# Walking the interface of a three-helix-face minibinder against TsaE

The target is the tRNA (adenosine(37)-N6)-threonylcarbamoyltransferase complex ATPase subunit type 1 TsaE, from Desulfobulbales.

Target sequence: MKSGFSIRIKTIQETERIGEILGRKAIGGDVLCLRGDLGAGKTTLTQSIARGLEVPEKYYVSSPSFTILHEYSGRISLYHMDFYRLSGSNEVIELGFEELFYLDGLTVIEWPERAEDILPERRIDIDIRLEEDEERILSFSSDDEVYLKILKEKLCG

Starting binder, 76 residues: MTEEEYVQIFLEMDASQQKLFLRLGRLKVKRVKGTGKAPKFLRFFKALLRKIEDSKDPDTIEAAKVVRELIAEIER

This is the structural model for those sequences.
């Protein structure tokens, strides 16, 4: 069973702070998989991550409705992928997108469940669930317990 | 998804997305060269080249150059 923790978010500023910390602390090769329904806040979190990586705001993410690969330059590269329109992992492989997982930047994947079986073992899964009153619960999980503990300390402590 | 659909995805990308796509393509070609998967990538790159080879746009001209290199790498 994978380790995990959750943070309750009452304001958008808390989401932005979490994203900025994730971006500021990211190292090359990190993979973040963002899960949650449309409107849950995945793109807002991604934009905040980009801010933490010092990506110039003029390059901030538009909707990736075309299964679009984006690279943004910051402290390290940000590779943003959205698998929403893919039907499975074979399409990821045929387009060669899995090669991104092994580049020396931060990879952020929206809708990773469309290609679950090809996701790298070392990753952080972040599930964003919308609650009442526009609150969210961000649930973090990983097989990398050491990395997860460090992340929890930086976000909660 | 068909080769034509993948070509359309590429054409809808901006120049920086196309450069990343082709950089990933170089990595993929090295892994599939000489395998049974190589012909599928060759057909895709040839279909893409046919679509972009007459472009006057500087970024697309550069993309076409990279696609020709990828085709040559697979066929070598």
């Amino acid at each position: 069973m994978k380790s995990g923790f959750s943070i309750r978010i009452k304001t958008i500023q808390e989401t932005e702070r979490i994203g900025e910390i994730l971006g500021r602390k990211a190292i090359g090769g990190d993979v973040l998989c963002l899960r949650g329904d449309l409107g849950a806040g995945k793109t807002t979190l991604t934009q905040s991550i980009a801010r933490g990586l010092e990506v110039p705001e003029k390059y901030y993410v538009s909707s990736p409705s075309f299964t679009i690969l984006h690279e943004y330059s910051g402290r390290i590269s940000l590779y943003h992928m959205d698998f929403y329109r893919l039907s499975g992992s074979n399409e990821v492989i045929e387009l060669g997108f899995e090669e991104l997982f092994y580049l020396d930047g931060l990879t952020v994947i929206e809708w990773p469940e469309r290609a679950e079986d090809i996701l790298p073992e070392r990753r952080i899964d972040i599930d964003i669930r919308l609650e009442e009153d526009e609150e969210r619960i961000l649930s973090f999980s990983s097989d990398d317990e050491v990395y997860l503990k460090i992340l929890k300390e930086k976000l909660c402590g | 998804m068909t080769e034509e659909e993948y070509v359309q995805i590429f054409l809808e990308m901006d120049a920086s997305q196309q450069k990343l796509f082709l950089r990933l393509g170089r990595l993929k070609v090295k892994r599939v060269k000489g395998t049974g998967k190589a012909p599928k990538f060759l057909r895709f790159f040839k279909a893409l080249l046919r679509k972009i080879e007459d472009s006057k746009d500087p970024d697309t001209i550069e993309a076409a150059k990279v696609v020709r290199e990828l085709i040559a790498e697979i066929e070598r």

The structures and the verdicts on every mutant below are computed; no binding has been measured.

## Helix 4 and the middle of helix 2

The first mutant is Ile61Gln. Ile61 lies on the binder's helix 4 and has no steady contact with the target, so the mutation trades a greasy side chain for a polar one away from the interface. The calculation sees essentially no change, and the starting design remains the running best. Gln61 touches nothing on the target either. Elsewhere, the binder's Gln17 loses its hydrogen bond to target His70, with no visible effect on the verdict. A residue this far from the target probably has little direct say in binding.

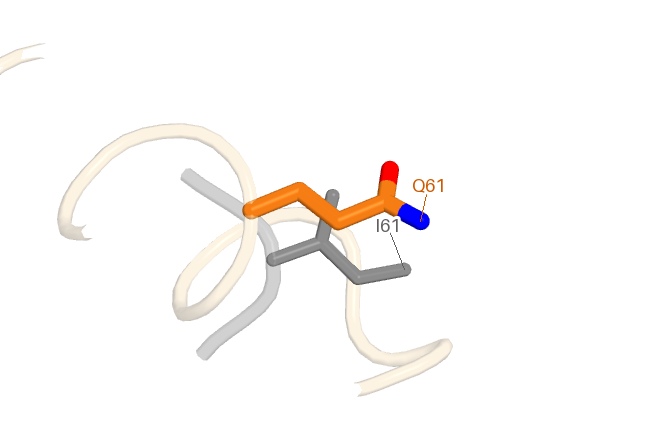
Close-up of Ile61Gln, with the old side chain in gray and the new one in orange; target residues are blue in these views, but none is close enough to be drawn here. The close-ups each come from a single predicted structure, whose polar contacts are dashed; the text goes by what most predictions agree on, which may be fewer bonds.

Next comes Lys28Glu, on helix 2. In the running best, the side chain of Lys28 hydrogen-bonds to the backbone of target Ile93 and forms a salt bridge with target Glu98. The mutation reverses its charge and is computed to be unfavorable, so Lys28 stays. The model cannot place Glu28 reliably, so its new contacts are unknown. Charge offers a likely reason: a negative side chain cannot form a salt bridge with Glu98 and would tend to be repelled by it.

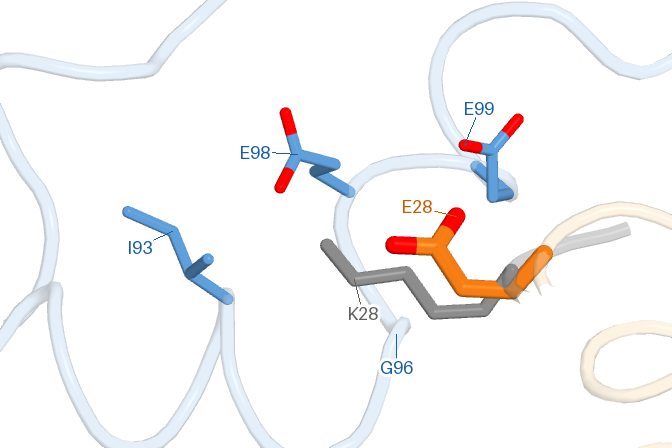
Close-up of Lys28Glu, with target residues Ile93, Gly96, Glu98 and Glu99.

Leu20His tests another helix 2 position. Leu20 rests against target Leu69, Tyr79 and Leu100, a largely hydrophobic patch. The mutation puts a polar ring there, and the modelled interface deteriorates; Leu20 is kept. Here too the new side chain has no dependable position, so the contacts of His20 cannot be read. The likeliest problem is polarity, since histidine is a poorer match than leucine for greasy neighbors.

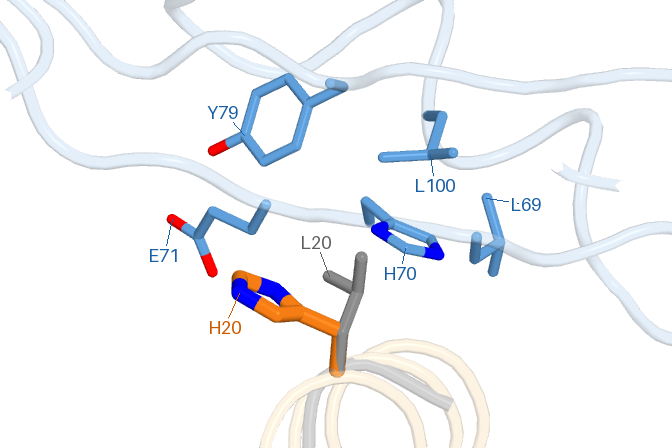
Close-up of Leu20His, laid onto the earlier design's pose, with target residues Leu69, His70, Glu71, Tyr79 and Leu100.

## Helix 1 beside Glu94 and Leu95

Tyr6Ser moves to helix 1. Tyr6 hydrogen-bonds to target Glu94 and lies against both Glu94 and target Leu95. Serine keeps a hydroxyl but removes the whole aromatic ring. Surprisingly for so large a cut, predicted affinity is about level, and Tyr6 remains in the running best. Ser6 makes only marginal contact with Leu95, while two other binder residues gain contacts: Met1 with Leu95 and Met13 with target Phe97. These gains may compensate for what the ring gave.

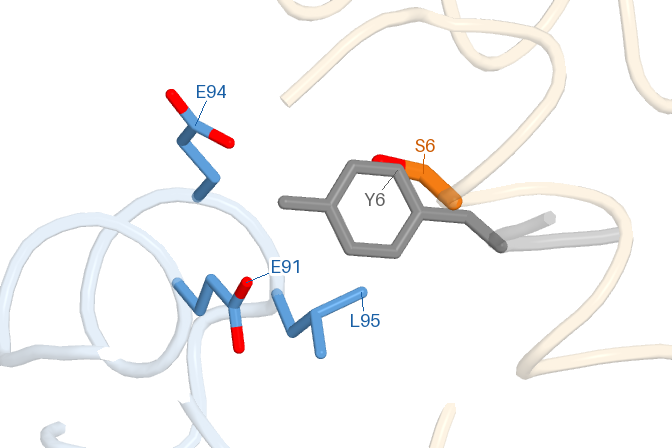
Close-up of Tyr6Ser, with target residues Glu91, Glu94 and Leu95.

Tyr6Phe changes the same residue more gently. The ring stays and only the hydroxyl goes, which gives up the hydrogen bond to target Glu94. This mutation is strongly favored by the calculation, and Phe6 is carried forward. In the new model Phe6 lies against target Leu95 alone, while binder Met1 now reaches Glu94 and Leu95 and its backbone hydrogen-bonds to Glu94. A plausible reading is that a purely hydrophobic ring suits Leu95 better than one carrying a polar group.

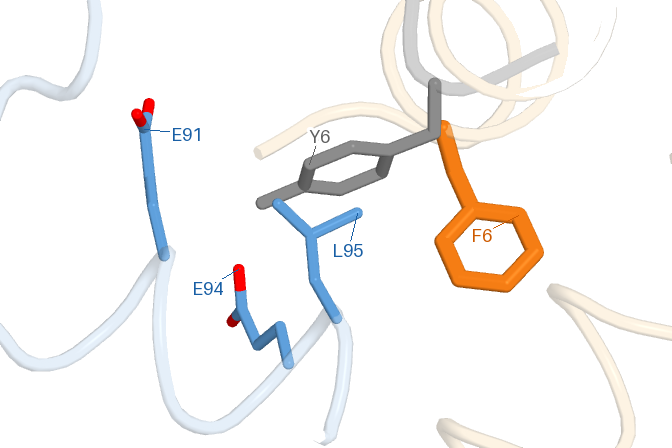
Close-up of Tyr6Phe, with target residues Glu91, Glu94 and Leu95.

## Leu20 again, and the start of helix 1

Leu20Val returns to helix 2, now in the Phe6 background, where Leu20 contacts target Leu69 and Tyr79. Valine is still hydrophobic but shorter. Predicted affinity falls, and Leu20 stays. Val20 keeps Leu69 and touches target Glu71, but no longer reaches Tyr79. Farther off, binder Glu12 gains a contact with target Phe66, and binder Lys40 loses its packing against target Glu94. The smaller side chain probably fills this patch less well.

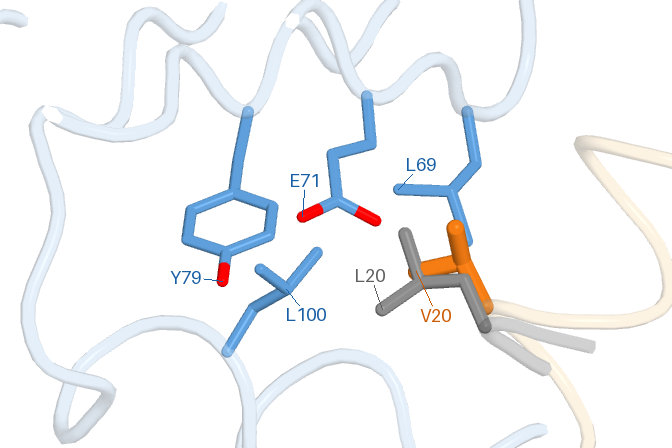
Close-up of Leu20Val, with target residues Leu69, Glu71, Tyr79 and Leu100.

In Glu5Lys, the starting residue sits on helix 1 close to target Glu91, a pairing of like charges. The mutation makes the binder's side positive. The modelled interface improves, plainly though less dramatically than with Tyr6Phe, and Lys5 joins Phe6 in the running best. Lys5 packs against Glu91 and forms a salt bridge with it. Binder Leu24 also gains target Leu69, while Met1 loses its packing against target Glu94. Replacing repulsion with attraction is the simplest explanation.

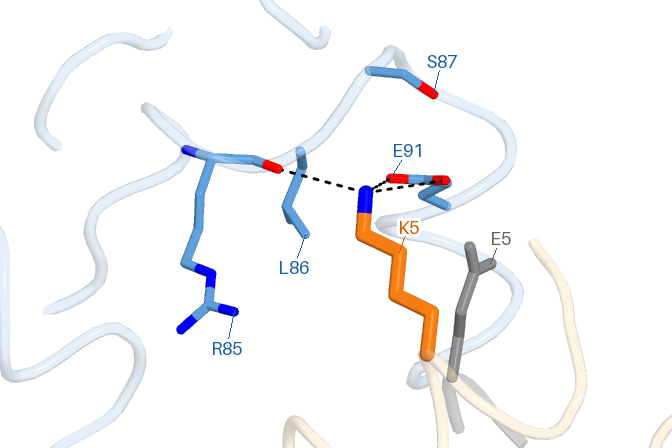
Close-up of Glu5Lys, with target residues Arg85, Leu86, Ser87 and Glu91.

## Helices 2 and 3 together

The next mutant combines Gln17Val/Leu24Met/Phe44Asn. On helix 2, the side chain of Gln17 hydrogen-bonds to the backbone of target Leu69 and packs against target His70, while Leu24 touches target Leu69, Phe97, Glu99 and Leu100. On helix 3, Phe44 lies against target Glu94. The combination is strongly disfavored by the calculation, and none of it is kept. Val17 rests on Leu69 without the hydrogen bond, Met24 retains only Glu99 and Leu100, and Asn44 hardly meets Glu94.

Other contacts shift too. Binder Arg23 loses its salt bridge with target Glu71 and its hydrogen bond to target Tyr79, and Lys28 loses target Gly96, although Met13 gains Phe97 and Leu20 gains Leu100. Lost polar and hydrophobic contacts probably both contribute, but the blame cannot be divided among the three mutations.

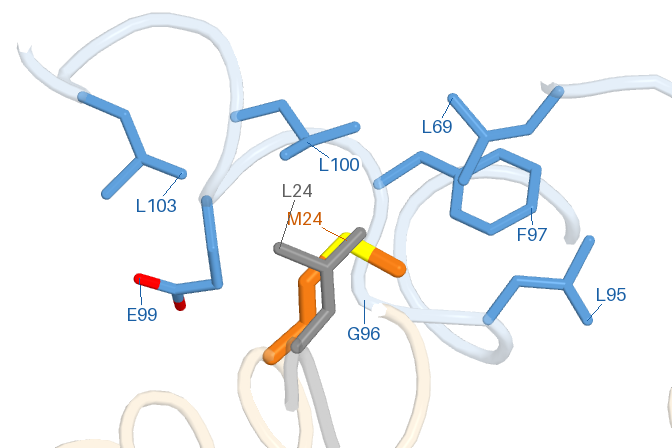
Close-up of Leu24Met, one of three mutations in this mutant, with target residues Leu69, Leu95, Gly96, Phe97, Glu99, Leu100 and Leu103.

## Position 6, helix 3 and the chain start

Phe6Tyr restores the original hydroxyl, this time with Lys5 present. Phe6 touches only target Leu95. Predicted affinity falls sharply, and Phe6 stays. Yet Tyr6 makes more contacts of its own: it packs against target Glu91, Glu94 and Leu95 and hydrogen-bonds to Glu94. Met1, however, loses its contacts with Glu91 and Leu95 and its backbone hydrogen bond to Glu94. As before, the added polar group appears to be a poor trade here, even with a hydrogen bond to show for it.

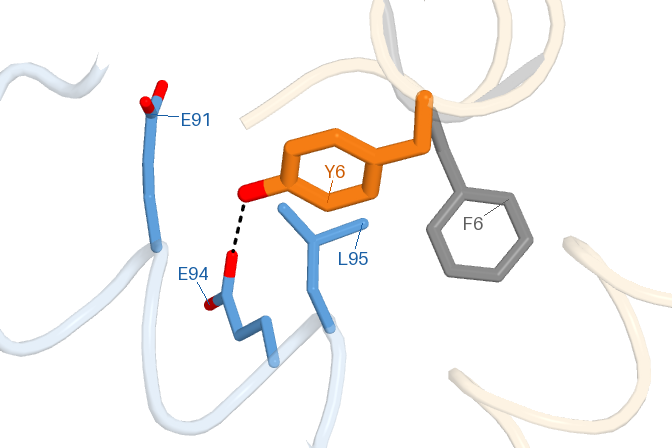
Close-up of Phe6Tyr, with target residues Glu91, Glu94 and Leu95.

Pro39Ala changes a helix 3 residue with no steady target contact. The verdict is essentially neutral, and Pro39 remains in the running best. Ala39 makes no steady contact either, and no other contact is seen to change. With neither side chain engaging the target, a small effect is unsurprising.

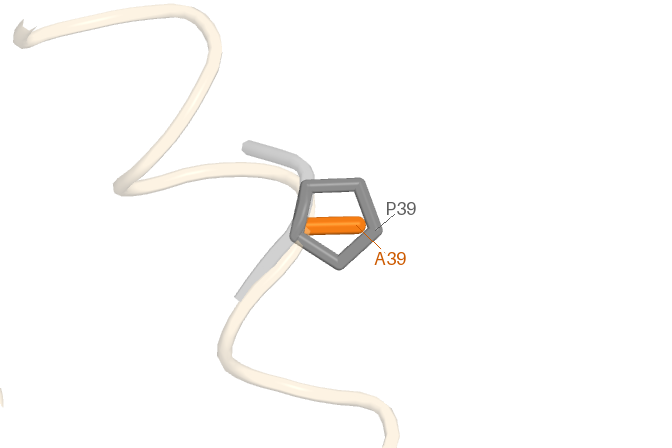
Close-up of Pro39Ala, with no target residue close enough to be drawn.

Met1His alters the loop residue that begins the binder. Met1 packs against target Glu91 and Leu95, and its backbone hydrogen-bonds to target Glu94. The mutation is computed to be highly unfavorable, so Met1 stays. His1 has no steady target contact. Binder Ile9 also loses Leu95 and Phe44 loses Glu94, while Phe6 gains Glu91 and Lys28 gains packing against target Glu98. A polar ring in place of a greasy, flexible chain probably settles less easily beside Leu95.

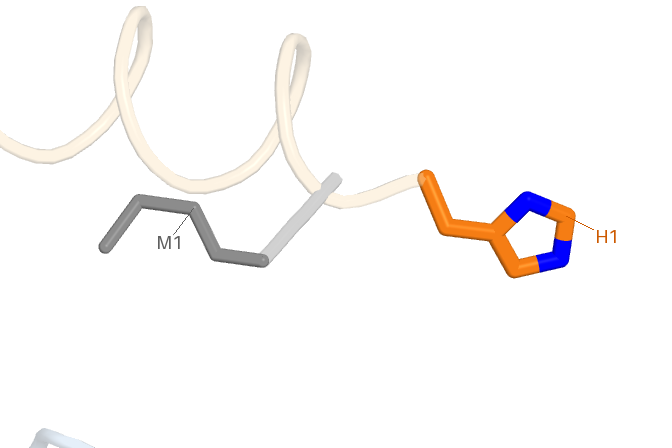
Close-up of Met1His, with the old binder laid onto the new pose and no target residue close enough to be drawn.

Phe6Leu asks whether any hydrophobic side chain will do where Phe6 meets target Leu95. The modelled interface deteriorates badly, and Phe6 is retained. Leu6 still touches Leu95 and adds target Glu94. Around it, Met1 loses Leu95, Leu24 loses Leu69 and Lys28 loses Gly96, whereas Gln17 gains a hydrogen bond to His70 and Arg31 a salt bridge with Glu98. Leucine is smaller and lacks an aromatic ring, which may be why it cannot stand in for phenylalanine.

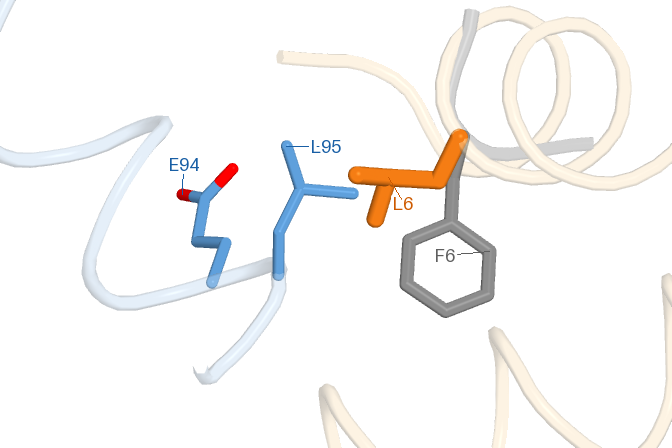
Close-up of Phe6Leu, with target residues Glu94 and Leu95.

## Combined mutations across helices 1, 2 and 3

Glu12Asn/Leu24Met/Arg31Tyr touches helices 1 and 2. Glu12 forms a salt bridge with target Arg85, Arg31 forms one with target Glu99, and Leu24 contacts target Leu69, Phe97, Glu99 and Leu100. Together the mutations are strongly disfavored by the calculation, and all three original residues stay. Asn12 only grazes target Thr67, Tyr31 finds no steady partner, and Met24 holds Glu99 and Leu100 while adding target Leu103. Losing two charge pairs is a likely cost, though the individual contributions remain unknown.

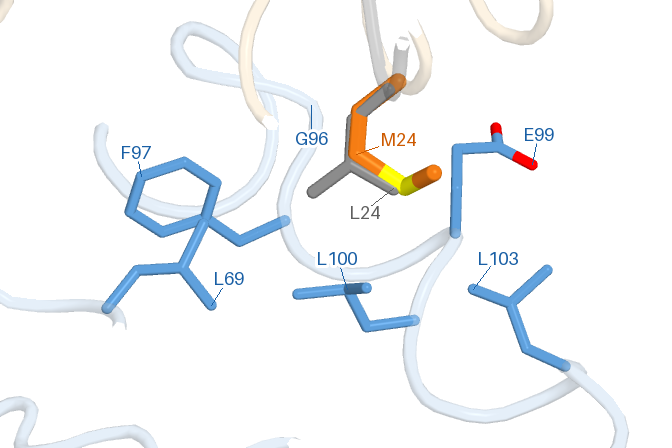
Close-up of Leu24Met, one of three mutations in this mutant, with target residues Leu69, Gly96, Phe97, Glu99, Leu100 and Leu103.

Pro39Ala/Phe41Pro/Glu53Lys groups three helix 3 mutations. Only Phe41 has a target contact to lose, with Glu94; Pro39 and Glu53 have none. The combination is computed to be favorable, a plain gain, and all three mutations enter the running best. None of the new side chains steadily touches the target. Arg31 gains a salt bridge with Glu98, while Lys28 loses Gly96. Pro39Ala alone was neutral, but the gain cannot be assigned to Phe41Pro, Glu53Lys or their combination, and the contacts do not clearly explain it.

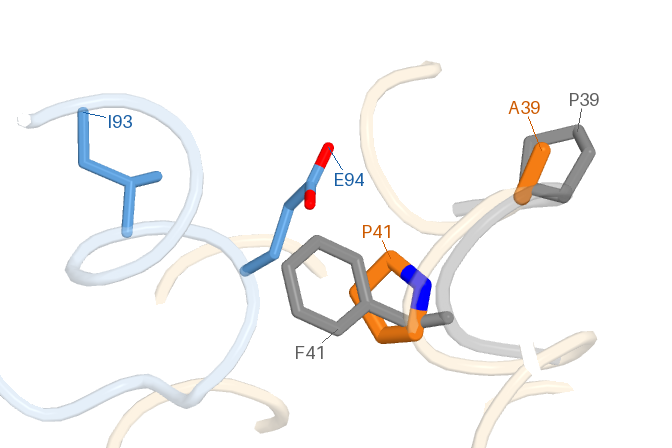
Close-up of Phe41Pro and Pro39Ala, with target residues Ile93 and Glu94.

Phe6Met/Phe21Trp/Leu24Tyr changes three contact residues. Phe6 meets target Leu95, Phe21 meets Leu95 and Phe97, and Leu24 meets Phe97, Glu99 and Leu100. Predicted affinity drops steeply, and the mutant is set aside. Met6 keeps Leu95; Trp21 keeps both its neighbors and adds a side-chain hydrogen bond to the backbone of Leu95; Tyr24 keeps only Leu100. Also gone are Ile9's contact with Leu95, Glu12's salt bridge with Arg85 and Arg23's hydrogen bond to Tyr79. The altered sizes and shapes may disturb the packing, but no single mutation can be blamed.

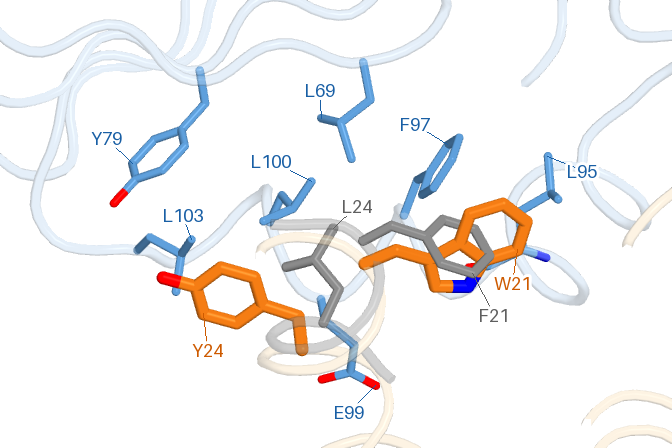
Close-up of Leu24Tyr and Phe21Trp, with target residues Leu69, Tyr79, Leu95, Phe97, Glu99, Leu100 and Leu103.

## Helix 3 beside Glu94

Phe44Arg places a positive charge where Phe44 packs against target Glu94. On charge alone it looks inviting. It is nonetheless computed to be very unfavorable, and Phe44 stays. Arg44 does pack against Glu94 and form a salt bridge, but binder Lys40 loses both its packing and its salt bridge with that same residue. Met1 gains Glu94 and Arg23 gains Leu103. The new charge pair seems to replace an existing one rather than add to it, at the price of an aromatic side chain.

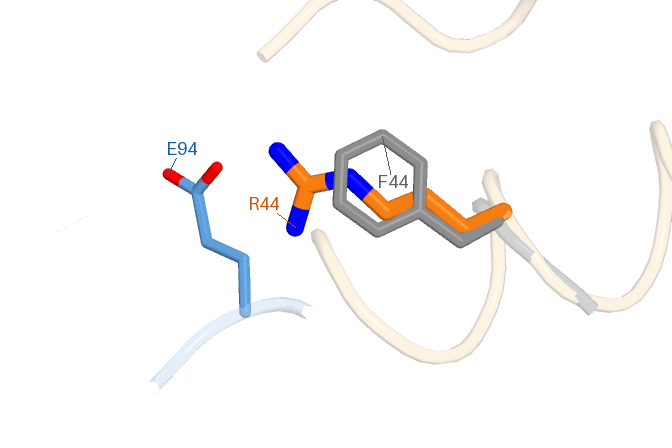
Close-up of Phe44Arg, with target residue Glu94.

The overall best is therefore the starting design carrying Glu5Lys/Tyr6Phe/Pro39Ala/Phe41Pro/Glu53Lys, predicted to be far better than the start.

Final binder: MTEEKFVQIFLEMDASQQKLFLRLGRLKVKRVKGTGKAAKPLRFFKALLRKIKDSKDPDTIEAAKVVRELIAEIER

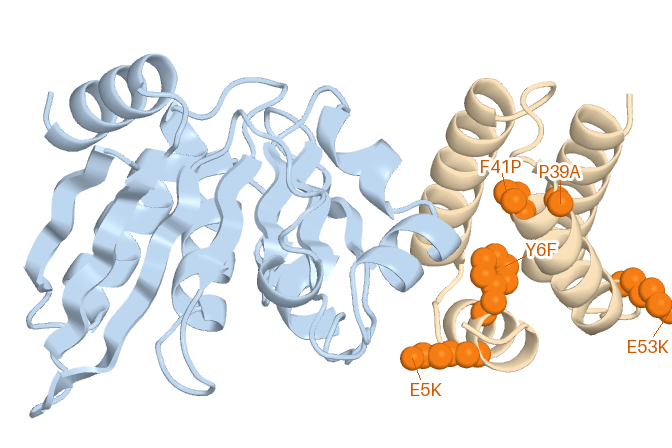
The whole final complex, with the target in pale blue, the binder in pale orange and the side chains that differ from the start as orange spheres.

## What this target wants from a binder

The predictions favor a binder that joins a hydrophobic core to a positively charged rim. The core faces target Leu69, Tyr79, Leu95, Phe97 and Leu100; the rim faces target Glu91, Glu94, Glu98 and Glu99.

Position 6 gives the clearest lesson. Phenylalanine is favored over tyrosine in both directions of the exchange, and leucine is also much worse. Methionine appeared only in a poor combination, and serine was tested only against tyrosine, where it came out about equal. Position 20 favors leucine over shorter valine or polar histidine. Position 1 favors methionine over histidine, the only alternative tried.

On the rim, lysine is favored at positions 5 and 28, where glutamate would face target glutamates. More positive charge is not automatically better, however: at position 44, phenylalanine is favored over arginine, with Lys40 already serving Glu94.

Other advice is more tentative. Leu24 appears worth keeping, but its replacements, methionine and tyrosine, came only in combinations that fared badly. The same doubt covers Gln17, Phe21 and Arg31, as well as Glu12, whose negative charge suits target Arg85. Phe41 seems dispensable, at least when changed together with positions 39 and 53.

What to avoid, then, is negative charge facing the target's glutamates, polar groups against its greasy patch, and judging a mutation by its own new contacts alone. Tyr6 and Arg44 both gained contacts with the target, yet both were predicted to weaken the interface as a whole.